# Side-chain changes in a nanobody against a HicA family toxin

The site on this bacterial HicA family toxin, from a type II toxin-antitoxin system, mixes small hydrocarbon side chains with charged and amide groups. A binder must cover the nonpolar surface without leaving polar groups buried and unpaired.

Target: MRRRHQRTLERMRAVPTPADIRWAEIASLLNALGVVLVERAGSRVQLVKGSDSIVVHKPHPSPETRRETVRDILRFIERIEG

Starting nanobody: EVQLQASGGGLVQPGGSLRLSCAASGITISTYTMSWYRQAPGKQREVVATILSNGRIIYQDSVEGRFTISRDMAKNTVYLQMNSLKPEDTAVYFCNAKSEKYDGENYWGQGTQVTVSS

Co-folded model of the target and the binder:
Amino acid sequence: MRRRHQRTLERMRAVPTPADIRWAEIASLLNALGVVLVERAGSRVQLVKGSDSIVVHKPHPSPETRRETVRDILRFIERIEG
Amino acid sequence: EVQLQASGGGLVQPGGSLRLSCAASGITISTYTMSWYRQAPGKQREVVATILSNGRIIYQDSVEGRFTISRDMAKNTVYLQMNSLKPEDTAVYFCNAKSEKYDGENYWGQGTQVTVSS
Repeated sequence: MRRRHQRTLERMRAVPTPADIRWAEIASLLNALGVVLVERAGSRVQLVKGSDSIVVHKPHPSPETRRETVRDILRFIERIEG
Repeated sequence: EVQLQASGGGLVQPGGSLRLSCAASGITISTYTMSWYRQAPGKQREVVATILSNGRIIYQDSVEGRFTISRDMAKNTVYLQMNSLKPEDTAVYFCNAKSEKYDGENYWGQGTQVTVSS
């Protein structure tokens, strides 16, 4: 479990950003980092930790996460973790 | 057994107010994300208001400023105060309790009807 999350984080950090990271992998990593995923309207998900949050679009119908979304989430992770 | 018992719905004129209650048993609401959803006839169920275990609150844009979600930990109850009601708020309102773990527990209460008519 912890090793899987580390691998997901390493993939998100890769240059160029991969296009094949599945949303479920990122969601599992986020939960392991203490981030709560909250539904919003229109396939939006709000990522919340303490007072920090961002809103992203969940991929649909494909399970793969857009590169732009991966980068936004990575910036969020770096903000909440260092 | 987990139960979420929603109440407080009714018929009200535009501009009126209602307070919905969701009494929980079998769980402690302080460790769950609690939400109110609504579903109008022929439409998909939509989230209206959410309160996270840490107290952070999130509203749907169309209700922000008019609705207030709150909790009473001693009564293990979640509320939705609905002010300045509009006909488009007419729906069945549902209480939801969701684990903050990914793919965790997800419990639904039975709905309570809110009707706003002139």

Numbering is sequential along each chain and follows no antibody scheme. All structures and effects were computed, and none was confirmed by experiment.

## Trial 1: T33L

The predicted effect of T33L, in CDR1, was beneficial. Threonine had grazed only target V36, whereas leucine also brushed L37 and V38. A longer nonpolar side chain plausibly suited this hydrophobic strand, although the contacts stayed light. The variant became the working design.

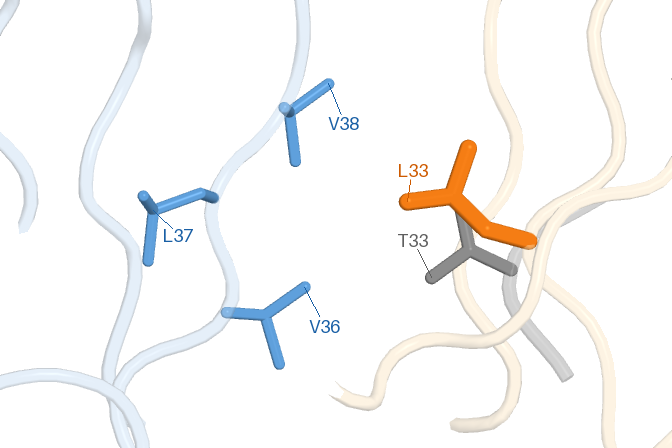
T33L beside target V36, L37 and V38, with the old side chain gray, the new one orange and target residues blue. Only one of the repeated predictions is pictured each time, with dashes for its possible hydrogen bonds; the text follows the consensus of the predictions, so the two can differ.

## Trial 2: L33T, I58L, K98Q and E100S

The binder bearing L33T (CDR1), I58L (CDR2), K98Q and E100S (CDR3) was predicted to bind far worse than the working design. It could not be placed reliably, so its contacts were unknown. Previously, binder I58 had lain against target V38, R40 and Q46, K98 had formed a salt bridge with E39, and E100 had touched V36. The loss could not be assigned to one change, and all were discarded.

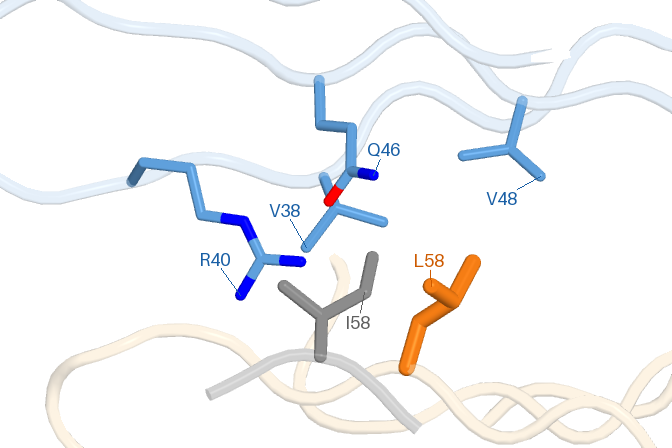
I58L with target V38, R40, Q46 and V48.

## Trial 3: E100Y

Predicted affinity fell sharply following E100Y in CDR3. Tyrosine kept glutamate's contact with target V36 and its backbone hydrogen bond to N31, but binder L52 lost its packing against V36, V38 and V48. The bulky ring may have disturbed the neighbouring CDR2 fit. Glutamate was retained.

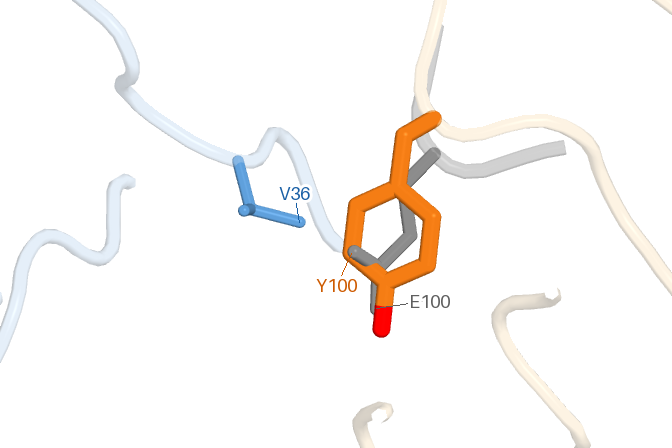
E100Y beside target V36.

## Trial 4: T28S, L52I, R56Q and I58F

Per the model, T28S in CDR1 with L52I, R56Q and I58F in CDR2 probably enhanced recognition. Binder position 28 made no lasting contact in either form. Position 52 kept target V36 but released V38 and V48. Glutamine 56 preserved a hydrogen bond to the G50 backbone while giving up arginine's contacts with V48, S51 and S53. Phenylalanine 58 covered V38, Q46 and V48, where isoleucine had covered V38, R40 and Q46.

Elsewhere, binder Y102 reached target A24, and binder D61 lost its salt bridge to R40. The new ring may have taken over coverage of the valines, but this trial isolated no change. All four were carried forward.

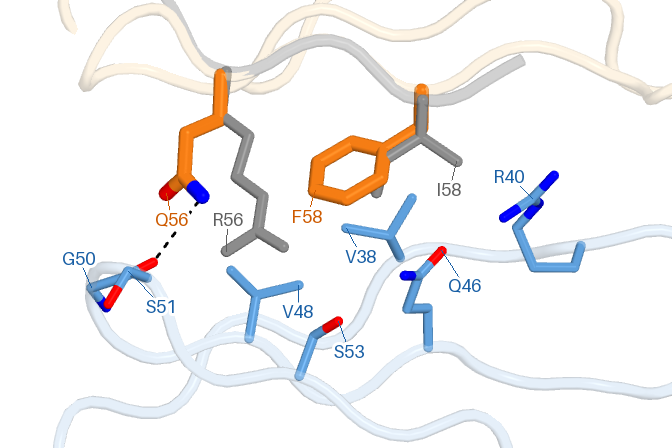
R56Q and I58F with target V38, R40, Q46, V48, G50, S51 and S53.

## Trial 5: L33T, I52L, Q56R and F58L

Incorporating L33T, I52L, Q56R and F58L was expected to reduce affinity greatly. Binder L52 and R56 regained target V48, and the arginine also reached S51 and the D52 backbone. However, T33 no longer brushed L37 or V38, and L58 missed V48. The recovered contacts apparently did not compensate, and the working design stood.

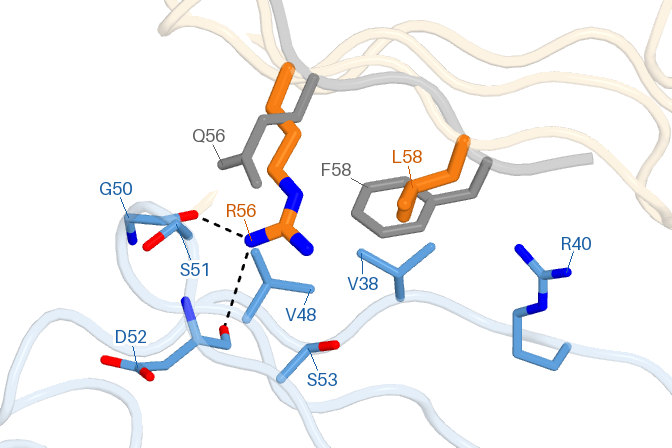
Q56R and F58L with target V38, R40, V48 and the G50 to S53 stretch.

## Trial 6: F58H

Given F58H, the binder was predicted to bind worse. Histidine stayed against target V38 and hydrogen-bonded to Q46 but left V48, while binder I52 lost V36. A smaller, polar ring probably covered the valines less well. Phenylalanine was kept.

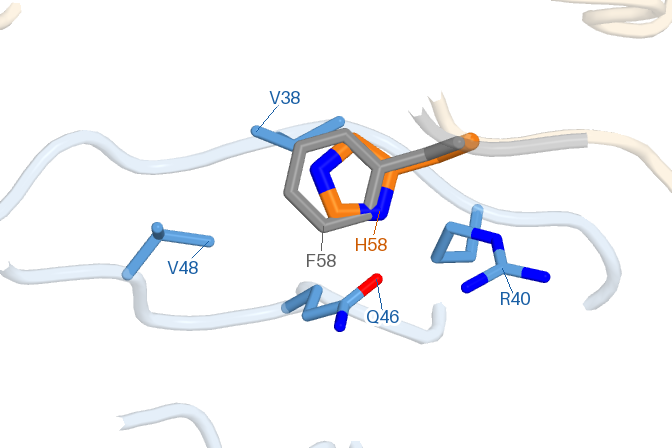
F58H with target V38, R40, Q46 and V48.

## Trial 7: N54D, Q56R, F58L and S99D

The computed effect of N54D, Q56R and F58L in CDR2 with S99D in CDR3 was strongly detrimental. Neither position 54 nor 99 engaged the target steadily, before or after. Target V48 lost the residue at binder position 58 but was met by R56 and I52, the latter also reaching V38. Binder Y102 lost its packing on A24 and N31. Q56R and F58L were shared with trial 5, which implicated the pair without separating them. The set was dropped.

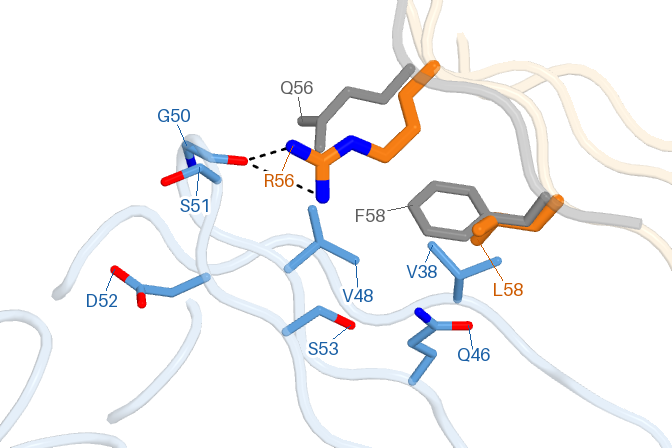
F58L and Q56R with target V38, Q46, V48 and the G50 to S53 stretch.

## Trial 8: F58W

The binder bearing F58W was modelled as binding far worse than the working design. Tryptophan kept target V38, Q46 and V48 and added R40, but binder I52 came away from V36. Together with F58H, this suggested that position 58 needed a particular size and shape as well as a ring. The change was not adopted.

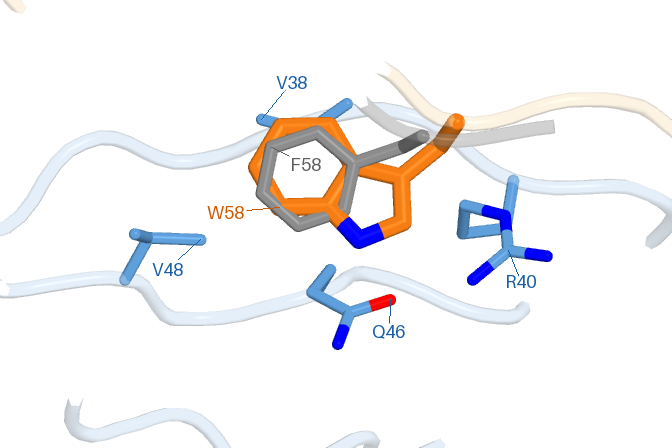
F58W with target V38, R40, Q46 and V48.

## Trial 9: K101Q

Predicted affinity increased following K101Q in CDR3. Both side chains only grazed target N31, but the packing of adjacent binder Y102 moved from N31 to W23. Removing the charge may have let the loop settle differently against the helix, although the contacts at position 101 itself offered no explanation. Q101 entered the working design.

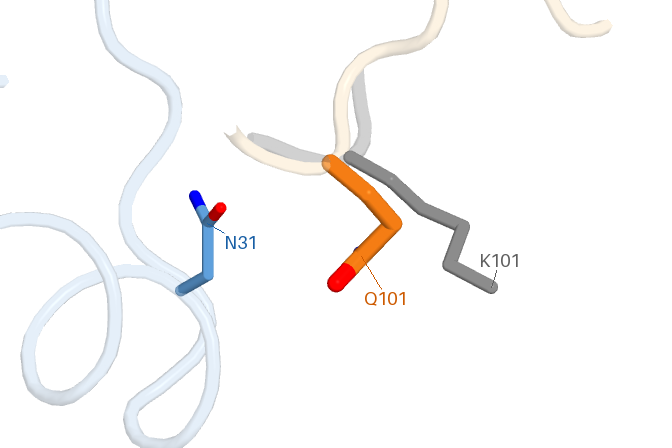
K101Q beside target N31.

## Trial 10: I52L

Per the model, I52L probably impaired recognition. Leucine added target V38 to the existing V36 contact, while binder Y102 lost W23. Because the two side chains are isomers, the preference probably reflected shape, with branching near the backbone fitting better here. Isoleucine remained.

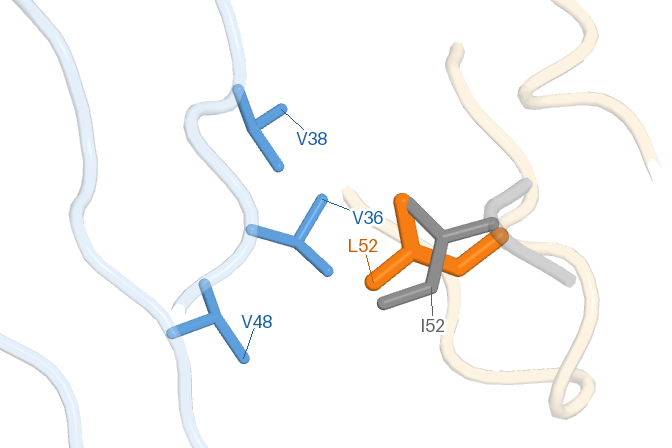
I52L with target V36, V38 and V48.

## Trial 11: Y102W

Incorporating Y102W in CDR3 was expected to leave affinity about the same. Tryptophan retained target A24, A27 and the backbone hydrogen bond to N31, and exchanged W23 for packing on S28 and N31. Either ring could apparently lie over the small helical alanines, and the W23 contact seemed replaceable. The working design kept tyrosine.

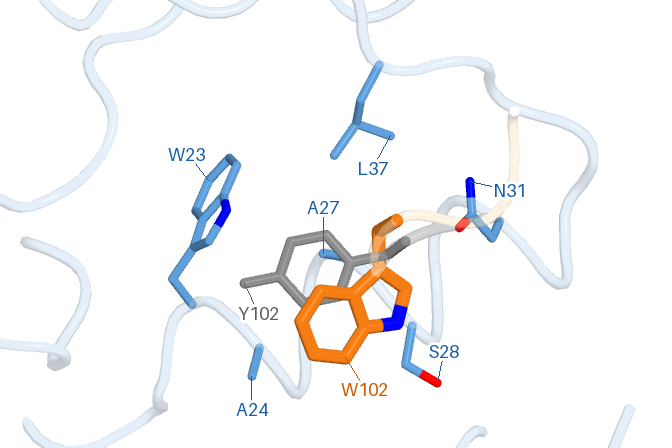
Y102W with target W23, A24, A27, S28, N31 and L37.

## Trial 12: L33H

With L33H, the binder was predicted to bind less well. Histidine pressed against target V36 but gave up leucine's light contacts with L37 and V38. Binder E100 lost V36, Y102 moved from W23 to N31, and the salt bridge from binder D61 to R40 returned. Like threonine, histidine may have been too polar for this strand. Leucine stayed.

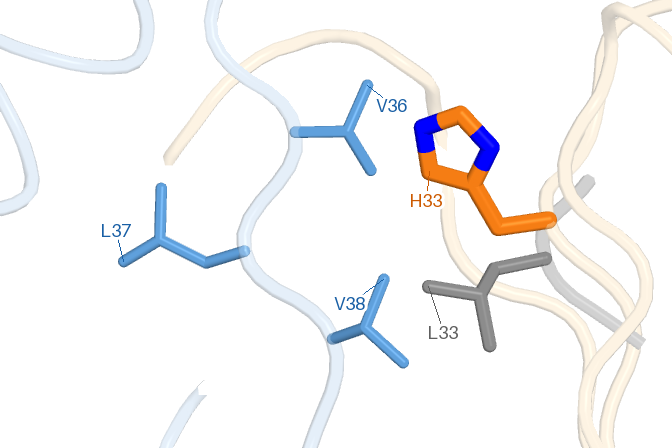
L33H with target V36, L37 and V38.

## Trial 13: T50I, I52G, E100Q and Q101S

The predicted effect of T50I and I52G in CDR2 with E100Q and Q101S in CDR3 was severely detrimental. No dependable binding arrangement emerged. The original residues had contacted target V38, V36 and N31. Glycine removed a hydrophobic side chain and added flexibility, a plausible but unisolated cause. None of the changes was kept.

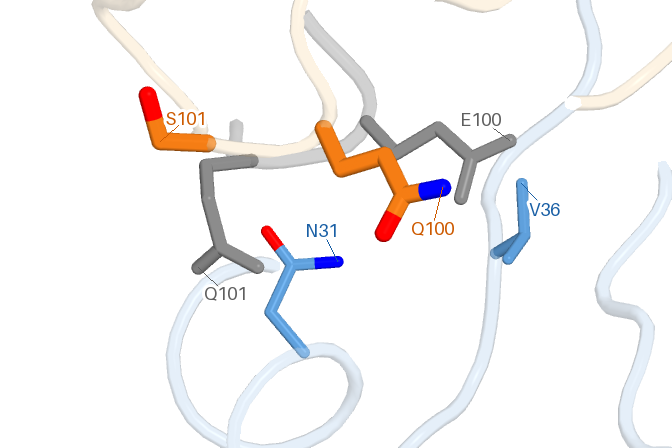
E100Q and Q101S near target N31 and V36, with the variant laid onto the earlier design's pose.

## Trial 14: Q56F

The binder bearing Q56F was predicted to hold the target less well than the working design. The ring rested on target G50 and S51 but could not replace glutamine's hydrogen bond to the G50 backbone. Binder I52 lost V36, F58 gained R40, and Y102 traded W23 for N31. This loop appeared to favor a polar partner, and glutamine was retained.

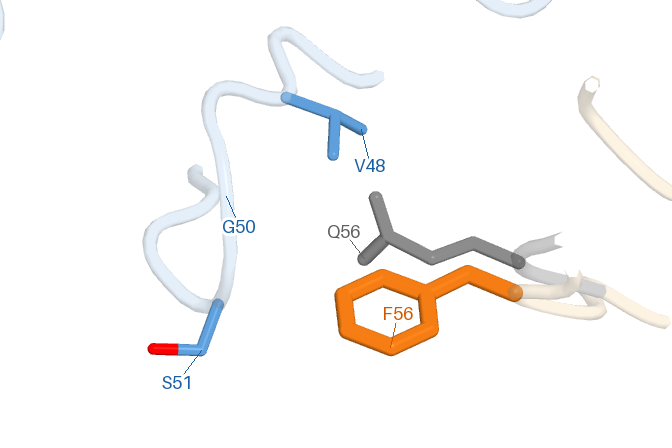
Q56F with target V48, G50 and S51.

## Trial 15: Y59E

Predicted affinity was essentially maintained following Y59E in CDR2. The hydrogen bond to target R40 came from the binder's backbone and persisted, which probably explained the tolerance. Binder D61 regained its salt bridge to R40 without evident benefit. The working design was unchanged.

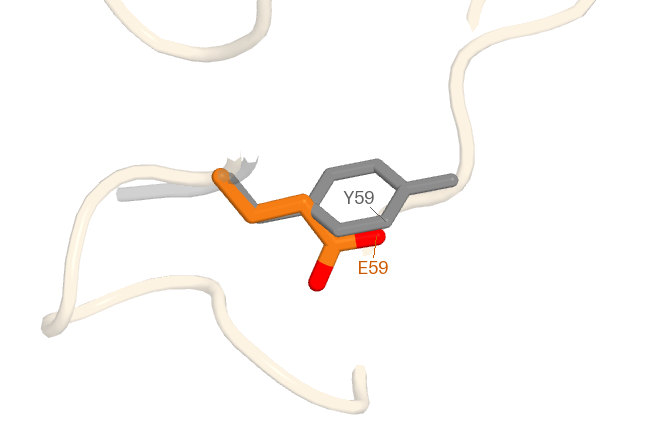
Y59E, with no target residue close enough to be drawn.

## Trial 16: Q56V

Per the model, Q56V probably weakened recognition. Valine only skimmed target G50 and lost the hydrogen bond. Binder I52 gained V48, F58 gained R40, and Y102 again exchanged W23 for N31. A small and a large nonpolar residue had both fared worse here, which supported a role for the hydrogen bond. Glutamine stayed.

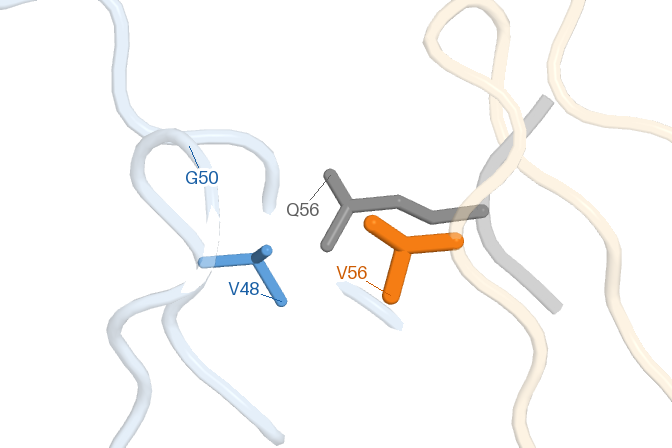
Q56V with target V48 and G50.

## Trial 17: T50V, Y59Q, Q101R and Y102Q

Incorporating T50V and Y59Q in CDR2 with Q101R and Y102Q in CDR3 was expected to reduce affinity substantially. The binder shifted on the target. Position 59 kept its backbone bond to R40, but V50 only brushed V36 and V38. Binder R101 and Q102 left the helical patch, grazing target K49 and I80/E81, respectively. The Q56 bond to G50 and the K98 salt bridge to E39 also disappeared. Losing the ring at 102 may have released CDR3, though this was not tested alone. The variant was discarded.

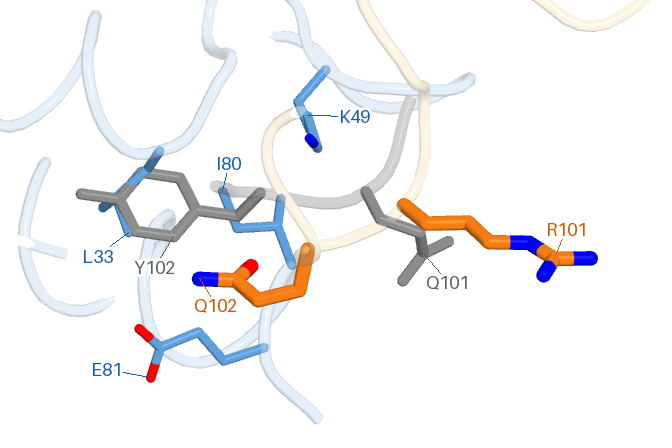
Y102Q and Q101R with target L33, K49, I80 and E81, with the old binder laid onto the new pose.

## Final design and the preferences of the site

The best design came from trial 9 and carried T28S, T33L, L52I, R56Q, I58F and K101Q. Its modelled interface was confident, and its predicted binding was far better than that of the starting nanobody.

Final nanobody: EVQLQASGGGLVQPGGSLRLSCAASGISISTYLMSWYRQAPGKQREVVATIISNGQIFYQDSVEGRFTISRDMAKNTVYLQMNSLKPEDTAVYFCNAKSEQYDGENYWGQGTQVTVSS

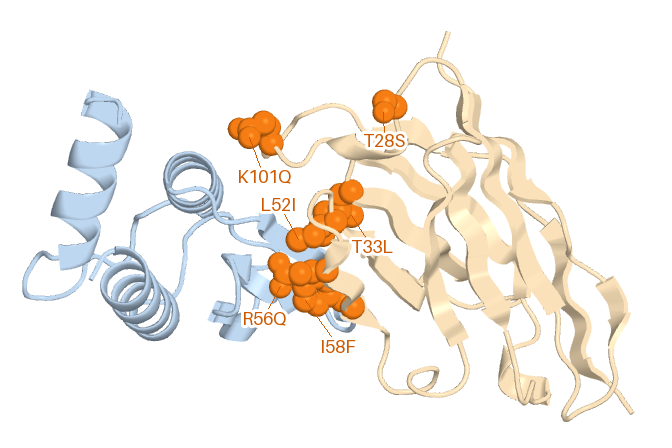
The final complex, with the target pale blue, the binder pale orange and side chains that differ from the start as orange spheres.

The predictions favored closely fitted nonpolar side chains over target V36, V38 and V48: leucine at binder position 33, isoleucine at 52 and phenylalanine at 58, with T50 alongside. They also favored glutamine at 56, bonded to the G50 backbone, glutamine over lysine at 101, and tyrosine or tryptophan at 102 against the helix. Binder Y37, V47 and K98 engaged target E39 and R40 but were never varied alone. Position 59 bonded through its backbone and tolerated glutamate.

The predictions disfavored polar residues at 33, leucine at 52, nonpolar residues at 56, histidine or tryptophan at 58, and tyrosine in place of E100. Added contacts did not reliably help, and often came with the loss of packing elsewhere.